# Shaping a nanobody against a DUF3846 protein

The target is a DUF3846 domain-containing protein from Bacillota; the sequence shown may cover just one domain.

Target sequence: MNVNEIREMYPEGTQIVLTEMRGENQMPYGLKGTVKFVDDAGQIHMKWENGSSLALNINEDTFEKVEAPQKISVILVEPGRYPKLIEIEDTLEAMQSLVEGDIEEYMPFDDEVAIICNEEGKMRGLPLNRAVYVDNKEMVDIIAGKFFICYAPIESEKFLSIPKELARKYEEKFKYPERFSQTIDGIEAKPYKPVSKDMER

Starting nanobody: QVKLEESGGGLVQAGGSLRLSCAASGRTDSLYIMGWFRQTPGKERELVAAIILQTDVIHYADSVKGRFTISRDNAKSTVYLQMNSLKPEDTAVYYCAAKNKKTRKFYWGPGTQVTVSS

This is the structural model for those sequences.
């Protein structure tokens, strides 16, 4: 592998986890670092988390790239707020943090979009957020707590970024926050326009 | 975990019909999606049909719309694939697949061979 190929493979900012650097007692298995540059001799200059500046030699040292987490675009829907297109890391931890608990997937629509919500949201007494309607008239559920909407093709083992056309559709569908009240016929959901100082679109 | 068992595969002439069944057992109460994929040698598995168990929303691959029908037994964790107007191009191993609502990873059955002769 020539120097140009090494530079292409290890650009500045590449995250590295060390497996072995022989003869270097201060360089343990699992040490993390970031690539600074590749020199003309093919040595990979590093900023290690232990403060070391020892370079990697691709022919002598054992190490692995850590790929940066990919981000996906999702629609965040919060009680009392307009929906908001945001980017999150494509990790279980980021999704759990967003809904403040273990996640649950819900796909009530003909489109291949999923609502990702708190698995225990109603049980934990989270605030009621939005009613879910199918066929524009039948309320089939009420979501408690924060949720987000993502693209979720059936054949994919991953949640994906919501395409712009679907994002517009579902931002409009969930545009207004709702107040919930008990009636003789069940729970009623009434949309309302929140105060603009709490609003972002 | 969840175990899936397919049945109903076999040899059939073009224009004929077969009905596949898939029974799920184990921790089936968290299952969210069940469906059918198929695979020919040297190609990736492809979706054939799926049903969202909570809502009964159904998805078909374009290549099977109007010919195949997915259905389920509400009293059991069982899904069916009625395959009509079979073509030689439908020859594949058919896999039952399921997902729970906490992850998008599939549980898979062992597969059943469907062979359509001309």
């Amino acid at each position: 592998m020539n120097v140009n190929e090494i530079r292409e493979m290890y650009p500045e900012g590449t995250q590295i986890v060390l497996t072995e650097m022989r003869g270097e007692n201060q360089m343990p298995y699992g040490l993390k670092g970031t690539v600074k540059f590749v020199d003309d001799a093919g040595q990979i200059h590093m900023k290690w988390e232990n403060g070391s500046s020892l370079a990697l030699n691709i022919n002598e040292d054992t190490f692995e790239k850590v790929e940066a987490p990919q981000k996906i675009s999702v629609i965040l829907v919060e009680p009392g707020r307009y929906p908001k297109l945001i980017e999150i890391e494509d990790t279980l931890e980021a999704m759990q943090s967003l809904v403040e608990g273990d996640i649950e997937e819900y796909m009530p629509f003909d489109d291949e979009v999923a609502i990702i919500c708190n698995e225990e949201g109603k049980m934990r007494g989270l605030p009621l957020n939005r009613a879910v309607y199918v066929d524009n008239k039948e309320m089939v559920d009420i979501i408690a707590g924060k949720f987000f909407i993502c693209y979720a093709p059936i054949e994919s083992e991953k949640f994906l970024s919501i395409p712009k056309e679907l994002a517009r559709k579902y931002e409009e569908k969930f545009k207004y926050p709702e107040r919930f009240s008990q009636t003789i016929d069940g729970i009623e959901a009434k949309p309302y326009k929140p105060v603009s100082k709490d609003m972002e679109r | 975990q969840v175990k899936l068992e397919e049945s109903g595969g076999g040899l059939v002439q073009a224009g004929g019909s077969l009905r596949l069944s898939c029974a799920a057992s184990g921790r089936t109460d968290s299952l969210y999606i069940m469906g059918w994929f198929r695979q020919t040698p040297g190609k990736e598995r492809e979706l054939v049909a799926a049903i969202i168990l909570q809502t009964d929303v159904i998805h078909y691959a374009d290549s099977v719309k109007g010919r195949f029908t997915i259905s389920r037994d509400n009293a059991k964790s069982t899904v069916y694939l009625q395959m009509n107007s079979l073509k030689p191009e439908d020859t594949a191993v058919y896999y039952c697949a399921a997902k729970n609502k906490k992850t998008r990873k599939f549980y898979w059955g062992p597969g059943t061979q469907v062979t359509v002769s001309s």

The site comprises an acidic strand-and-loop stretch from Glu104 to Glu112, along with Glu119 and a loop from Ala152 to Phe159. Numbering runs sequentially along each chain, without an antibody scheme.

All structures and binding outcomes here are computational predictions, untested by experiment. Each step makes substitutions in the incumbent, the best nanobody so far, and is compared with it.

## CDR3 and its flanking loops

Step 1 makes K101W and R104K. Binder Lys101 forms a salt bridge with target Glu104; binder Arg104 forms one with target Glu105 and hydrogen-bonds to the backbone of the target's Ala152 loop. The variant scores level with the incumbent, which stays. Tryptophan only grazes the target, while the new lysine loses the backbone bonds but keeps the Glu105 bridge, suggesting that charge matters here.

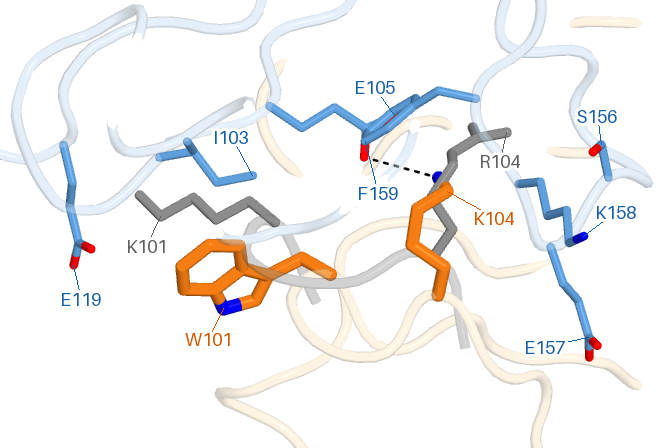
R104K and K101W near target Glu105, Glu119 and Phe159, with old side chains gray, new ones orange and target residues blue. Here and below, any dashes link polar atoms that lie close in one sampled model; the text counts only contacts that most of the models share.

Step 2 combines Y32A, T55Y and R104Y. Besides Arg104, this replaces binder Tyr32, which lies along target Glu105 to Met107, and Thr55, which touches target Pro108. The modelled interaction gets weaker. Ala32 hardly reaches the target, and although both new tyrosines make contacts, the Glu105 salt bridge is gone. Either loss could contribute.

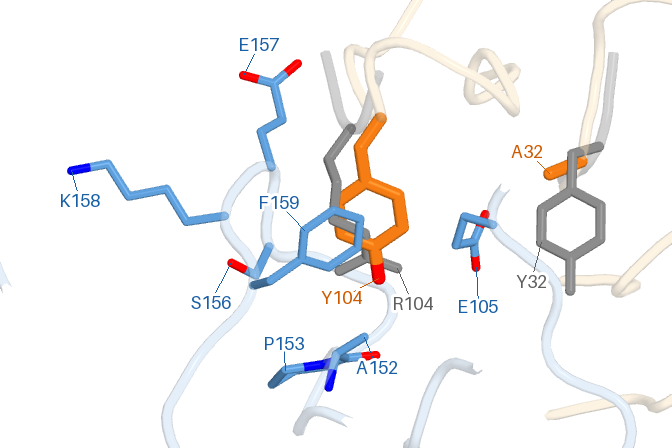
R104Y and Y32A with target Glu105, Ala152 and Phe159.

Step 3 tries Y32L, I52P and D56G. Tyr32 hydrogen-bonds to the target's Met107 backbone, Ile52 brushes target Met107 and Ile154, and Asp56 has no steady partner. Predicted binding is essentially unchanged, so the incumbent remains. Leu32 touches only target Glu105, but binder Thr55 picks up a Met107 backbone bond, perhaps compensating.

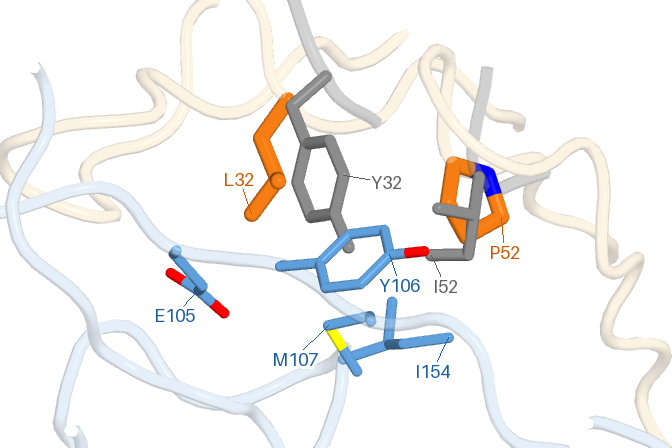
Y32L and I52P with target Glu105, Met107 and Ile154.

Step 4 introduces K99Y and K105S. Binder Lys99 hydrogen-bonds to the backbone of target Ile154 and Ser156, while Lys105 skims target Glu157. The result scores far below the incumbent. No reliable binding arrangement emerges, possibly because tyrosine cannot replace a flexible amine among backbone carbonyls.

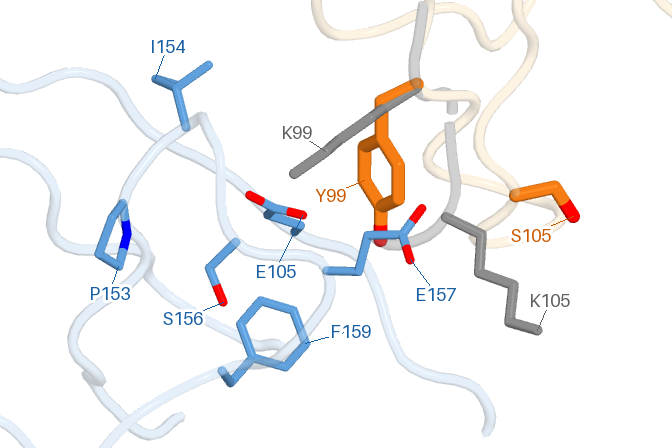
K99Y and K105S, overlaid on the incumbent's pose, near target Ile154, Ser156 and Glu157.

Step 5 pairs I52L, at the light contact with target Met107, with R104Y, at the bridge to target Glu105. This design scores below the incumbent. Leu52 settles against Met107, but Tyr104 touches only target Ile103 and Phe159. Packing seems a poor exchange for arginine's charge and hydrogen bonds.

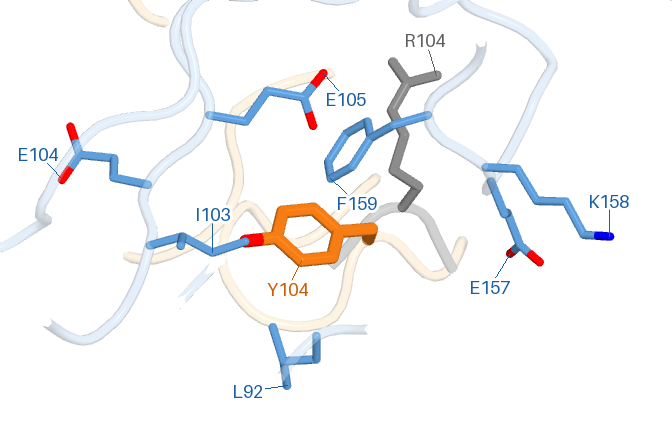
R104Y with target Ile103, Glu105 and Phe159.

## CDR2 and the far end of CDR3

Step 6 makes I52P, D56G and I58P. Of the old residues, only Ile52 reaches the target, lightly, at Met107 and Ile154. The modelled interaction gets stronger, and this becomes the incumbent. Pro52 rests against Met107, binder Thr55 bonds to that residue's backbone, and binder Ala50 meets Ile154, although Lys101 loses its strand backbone bond. Gly56 and Pro58 have no steady contacts, so any benefit from them may come through loop shape or through removing an acid near an acidic surface.

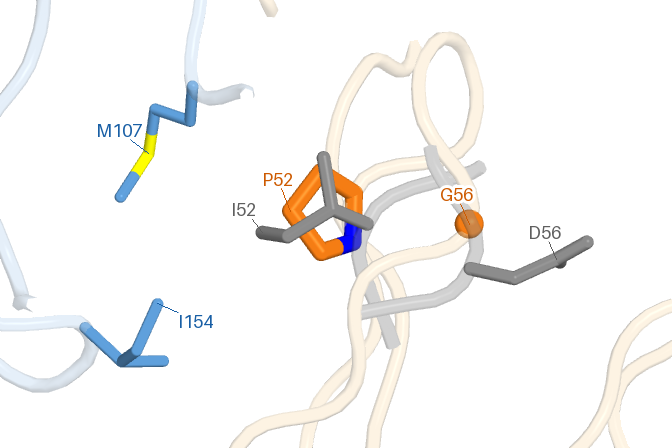
I52P and D56G with target Met107 and Ile154.

Step 7 tests T55L and F106Y. Thr55 now lies along target Tyr106 to Pro108, and binder Phe106 contacts target Glu155 and Glu157. The variant falls far below the incumbent. The new tyrosine bonds to the target's Ile154 backbone, but Leu55 moves toward target Glu104, losing the Met107 bond, and Pro52 leaves Met107 too. CDR2 has probably lost an anchor.

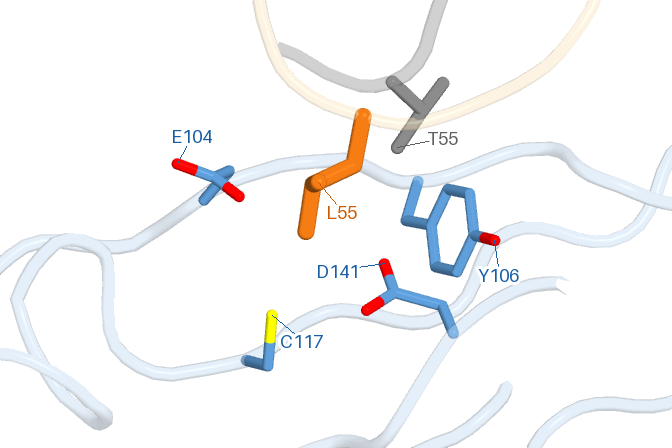
T55L near target Glu104 and Tyr106, with the old binder overlaid on the new pose.

Step 8 brings A50S and F106L, changing the binder residues against target Ile154 and against Glu155 and Glu157, respectively. Modelled binding strengthens, and the pair is carried forward. Ser50 retains Ile154 and Leu106 retains only Glu155, while binder Phe37 and Lys99 gain packing with Ile154. The smaller residue at 106 may let that loop seat more closely, though neither substitution is tested alone.

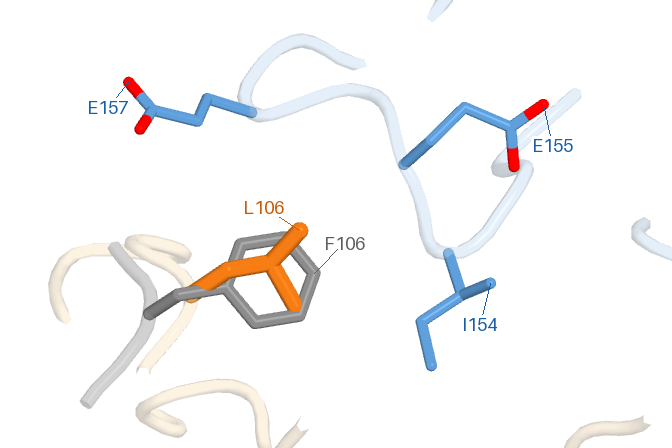
F106L with target Ile154, Glu155 and Glu157.

## Around the target's Ile154 loop

Step 9 applies I33R and R104I. Binder Ile33 touches target Ile154, and Arg104 still bridges to target Glu105. The modelled interaction gets much weaker. Arg33 finds a salt bridge with target Glu112, but the Glu105 bridge disappears and the nanobody shifts. Apparently a new charge pair elsewhere cannot replace the original arrangement.

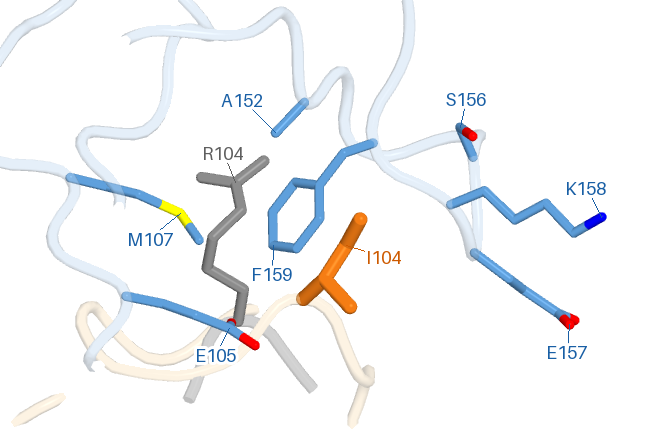
R104I near target Glu105, Glu157 and Phe159, with the old binder overlaid on the new pose.

Step 10 makes Y32L and L106I. Tyr32 hydrogen-bonds to target Glu105 and touches Met107; Leu106 touches target Glu155. The variant scores above the incumbent and replaces it. Leu32 keeps only packing with Glu105, whereas Ile106 adds packing and a main-chain hydrogen bond with target Glu157. Isoleucine's branched shape may position the backbone better, but credit belongs to the pair.

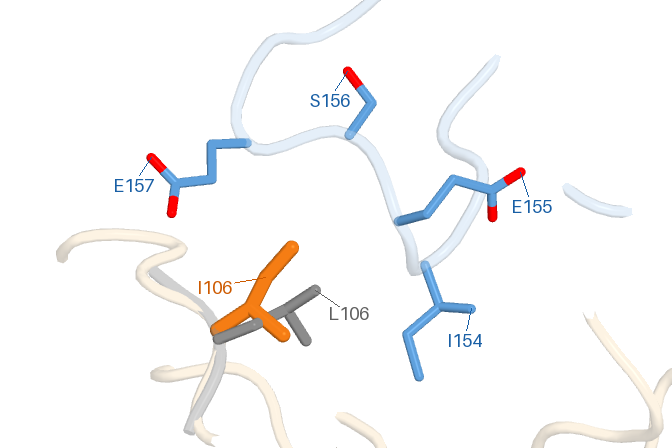
L106I with target Ile154, Glu155 and Glu157.

Step 11 combines K99Y and K105G. Lys99 now bonds to the backbone of target Pro153, Ile154 and Ser156; Lys105 still only brushes target Glu157. Predicted binding weakens sharply. The nanobody docks differently, with Tyr99 at target Glu104 and Met123 and Gly105 making no steady contact. As in step 4, losing Lys99 is the likelier cause, although position 105 also changes.

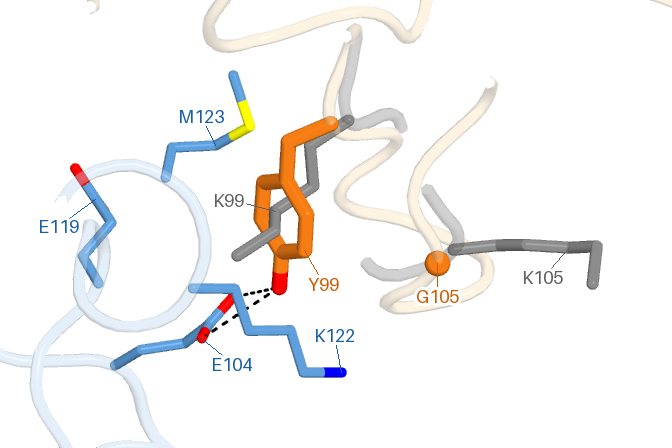
K99Y and K105G near target Glu104 and Met123, with the old binder overlaid on the new pose.

Step 12 tries I33F, Q54L and P58R. Ile33 sits against target Ile154, while Gln54 and Pro58 skim the target's strand and Asp110, respectively. The design scores far below the incumbent. Phe33 keeps Ile154, and Leu54 and Arg58 find no steady partners. Binder Phe37 loses Ile154, and Pro52 and Thr55 loosen from target Met107, suggesting crowding or an altered CDR2 shape.

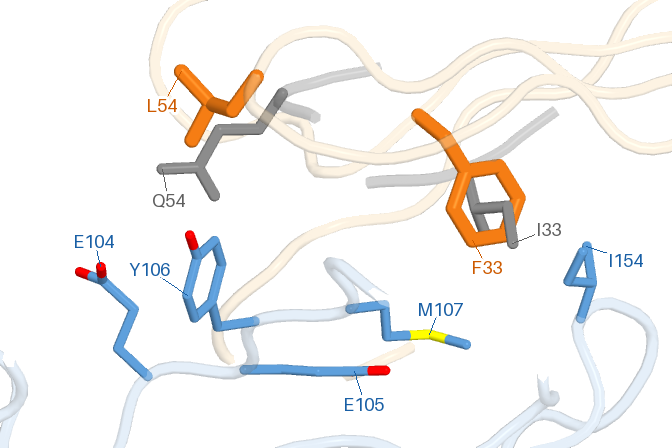
I33F and Q54L with target Tyr106, Met107 and Ile154.

## The Pro108 to Asp110 edge and neighbouring contacts

Step 13 introduces V57A and K99R. Binder Val57 covers target Pro108, Phe109 and Asp110, while Lys99 holds the backbone around target Ile154. A much weaker modelled interaction results. Arg99 keeps the Ile154 and Ser156 bonds but drops Pro153. Ala57 reaches only Asp110, and Thr55 loses target Tyr106 and Met107, so valine may help support CDR2.

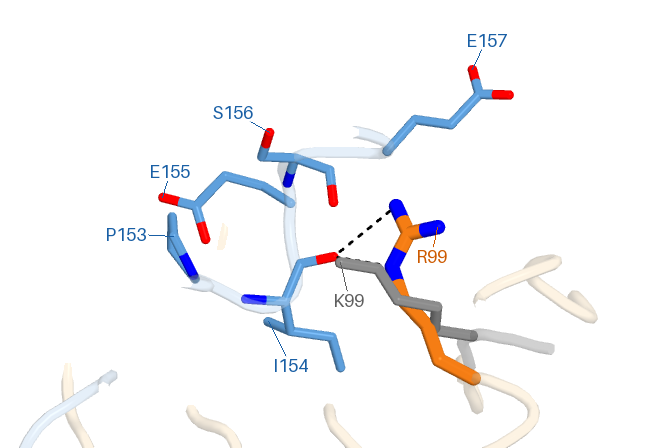
K99R with target Pro153, Ile154 and Ser156.

Step 14 makes L32E, M34R and V57A. Leu32 touches target Glu105, Met34 grazes target Ile154, and Val57 spans target Pro108 to Asp110. This variant also ends far below the incumbent. Arg34 contacts Ile154, but Glu32 has no steady partner, Ala57 scarcely reaches Asp110, and binder Lys102 loses its bridge to target Glu119. Repulsion from the acidic strand plausibly compounds the lost packing.

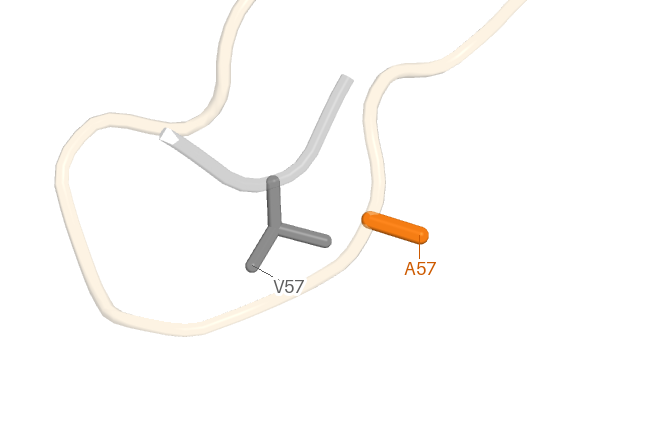
V57A, with the old binder overlaid on the new pose and no target residue close enough to draw.

Step 15 tests L32S, V57R and K102S, replacing the binder's contacts with target Glu105, Pro108 to Asp110, and Glu119, respectively. The modelled interaction gets far weaker. Ser32 hydrogen-bonds to Glu105, Arg57 reaches a salt bridge with target Asp135, and Ser102 bonds to the target's Ile103 backbone. These additions apparently cannot offset losing valine's packing, the Glu119 bridge and Thr55's bond to Met107.

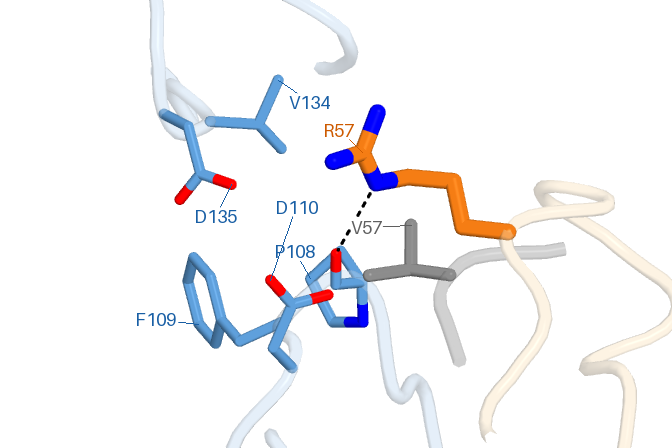
V57R with target Pro108, Asp110 and Asp135.

## The bases and tips of the CDRs

Step 16 combines G35W, H59W and R104V. Binder Gly35 lies just within reach of target Ile154, His59 bonds to the target's Asp110 backbone and touches Glu112, and Arg104 bridges to target Glu105. It scores far below the incumbent. No dependable complex is predicted; added bulk and lost charge are both plausible causes.

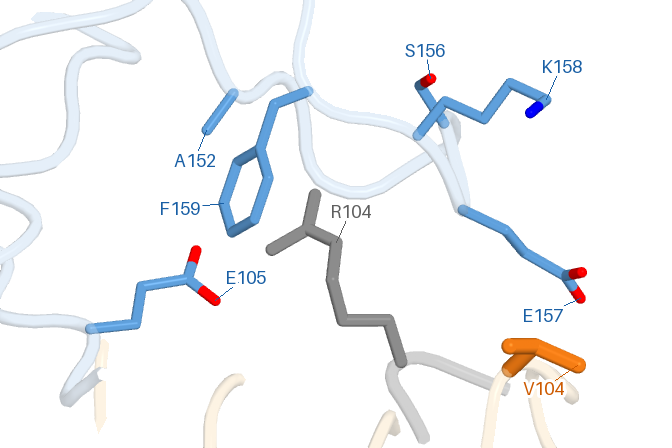
R104V, overlaid on the incumbent's pose, near target Glu105, Glu157 and Phe159.

Step 17 makes T55V and V57F in the binder pair that covers target Tyr106 to Asp110. Modelled binding becomes much weaker. Val55 touches only target Val140, and Phe57 moves toward target Val134 and Asp135, keeping Asp110. Valine matches threonine's shape but lacks its hydroxyl, which may matter, though the large ring could itself displace the loop.

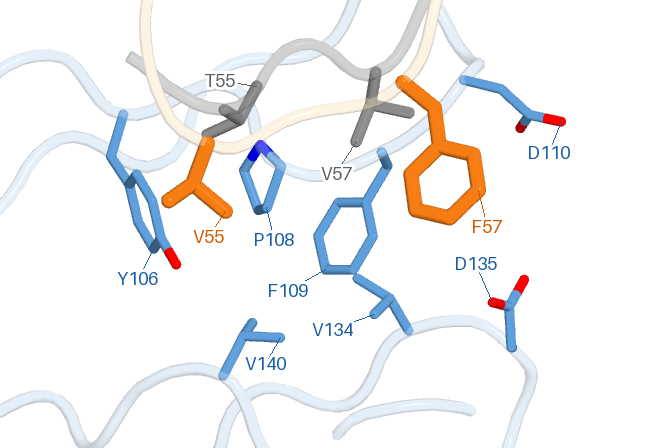
V57F and T55V with target Pro108, Asp110, Val134 and Val140.

Step 18 applies M34P, G35W and K102Y. Met34 and Gly35 lightly touch target Ile154, and Lys102 pairs with target Glu119. The variant lands far below the incumbent. Its placement is too uncertain to read contacts from, but proline and tryptophan could distort the strand leaving CDR1, and tyrosine removes a complementary charge.

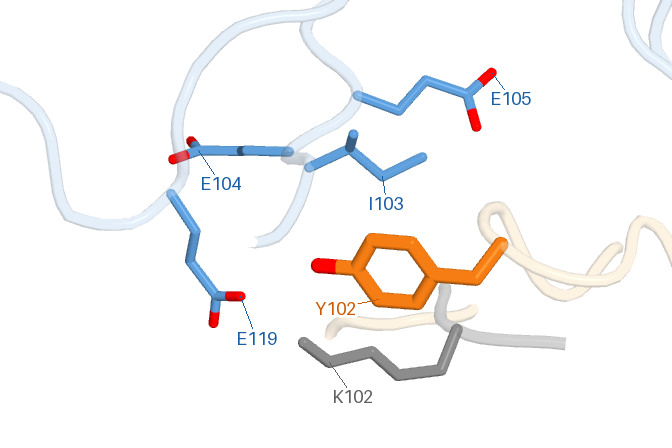
K102Y, overlaid on the incumbent's pose, near target Glu105 and Glu119.

## The interface as a whole

The best design comes from step 10 and carries Y32L, A50S, I52P, D56G, I58P and F106I. It scores far above the starting nanobody, with a confidently predicted interface.

Final nanobody: QVKLEESGGGLVQAGGSLRLSCAASGRTDSLLIMGWFRQTPGKERELVASIPLQTGVPHYADSVKGRFTISRDNAKSTVYLQMNSLKPEDTAVYYCAAKNKKTRKIYWGPGTQVTVSS

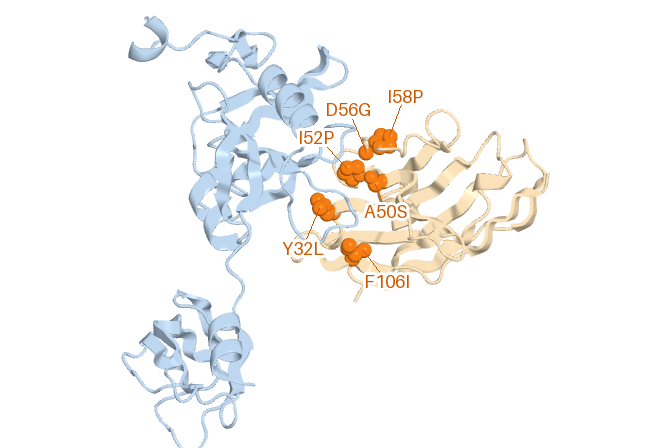
The final complex, with the target pale blue, the binder pale orange and side chains that differ from the start as orange spheres.

The predictions favor positive CDR3 side chains: Lys99 against the target's Pro153 to Ser156 backbone, Lys102 opposite target Glu119, and Arg104 opposite target Glu105, where lysine also seems tolerated.

Elsewhere they favor a close fit. Binder Ile33, Phe37 and Ser50 surround target Ile154, Ile106 meets target Glu155 and Glu157, and Leu32 rests on target Glu105. Along target Tyr106 to Glu112, they favor compact Pro52, a small hydrogen-bonding Thr55, a medium hydrophobic Val57 and a backbone-bonding His59.

The changes to avoid appear to be uncharged residues at binder positions 99, 102 and 104, bulk at 33 and 35, an acid at 32, hydrophobic replacements for Thr55, and shrinking or enlarging Val57. Because substitutions always come in groups, each of these single-position preferences remains an inference.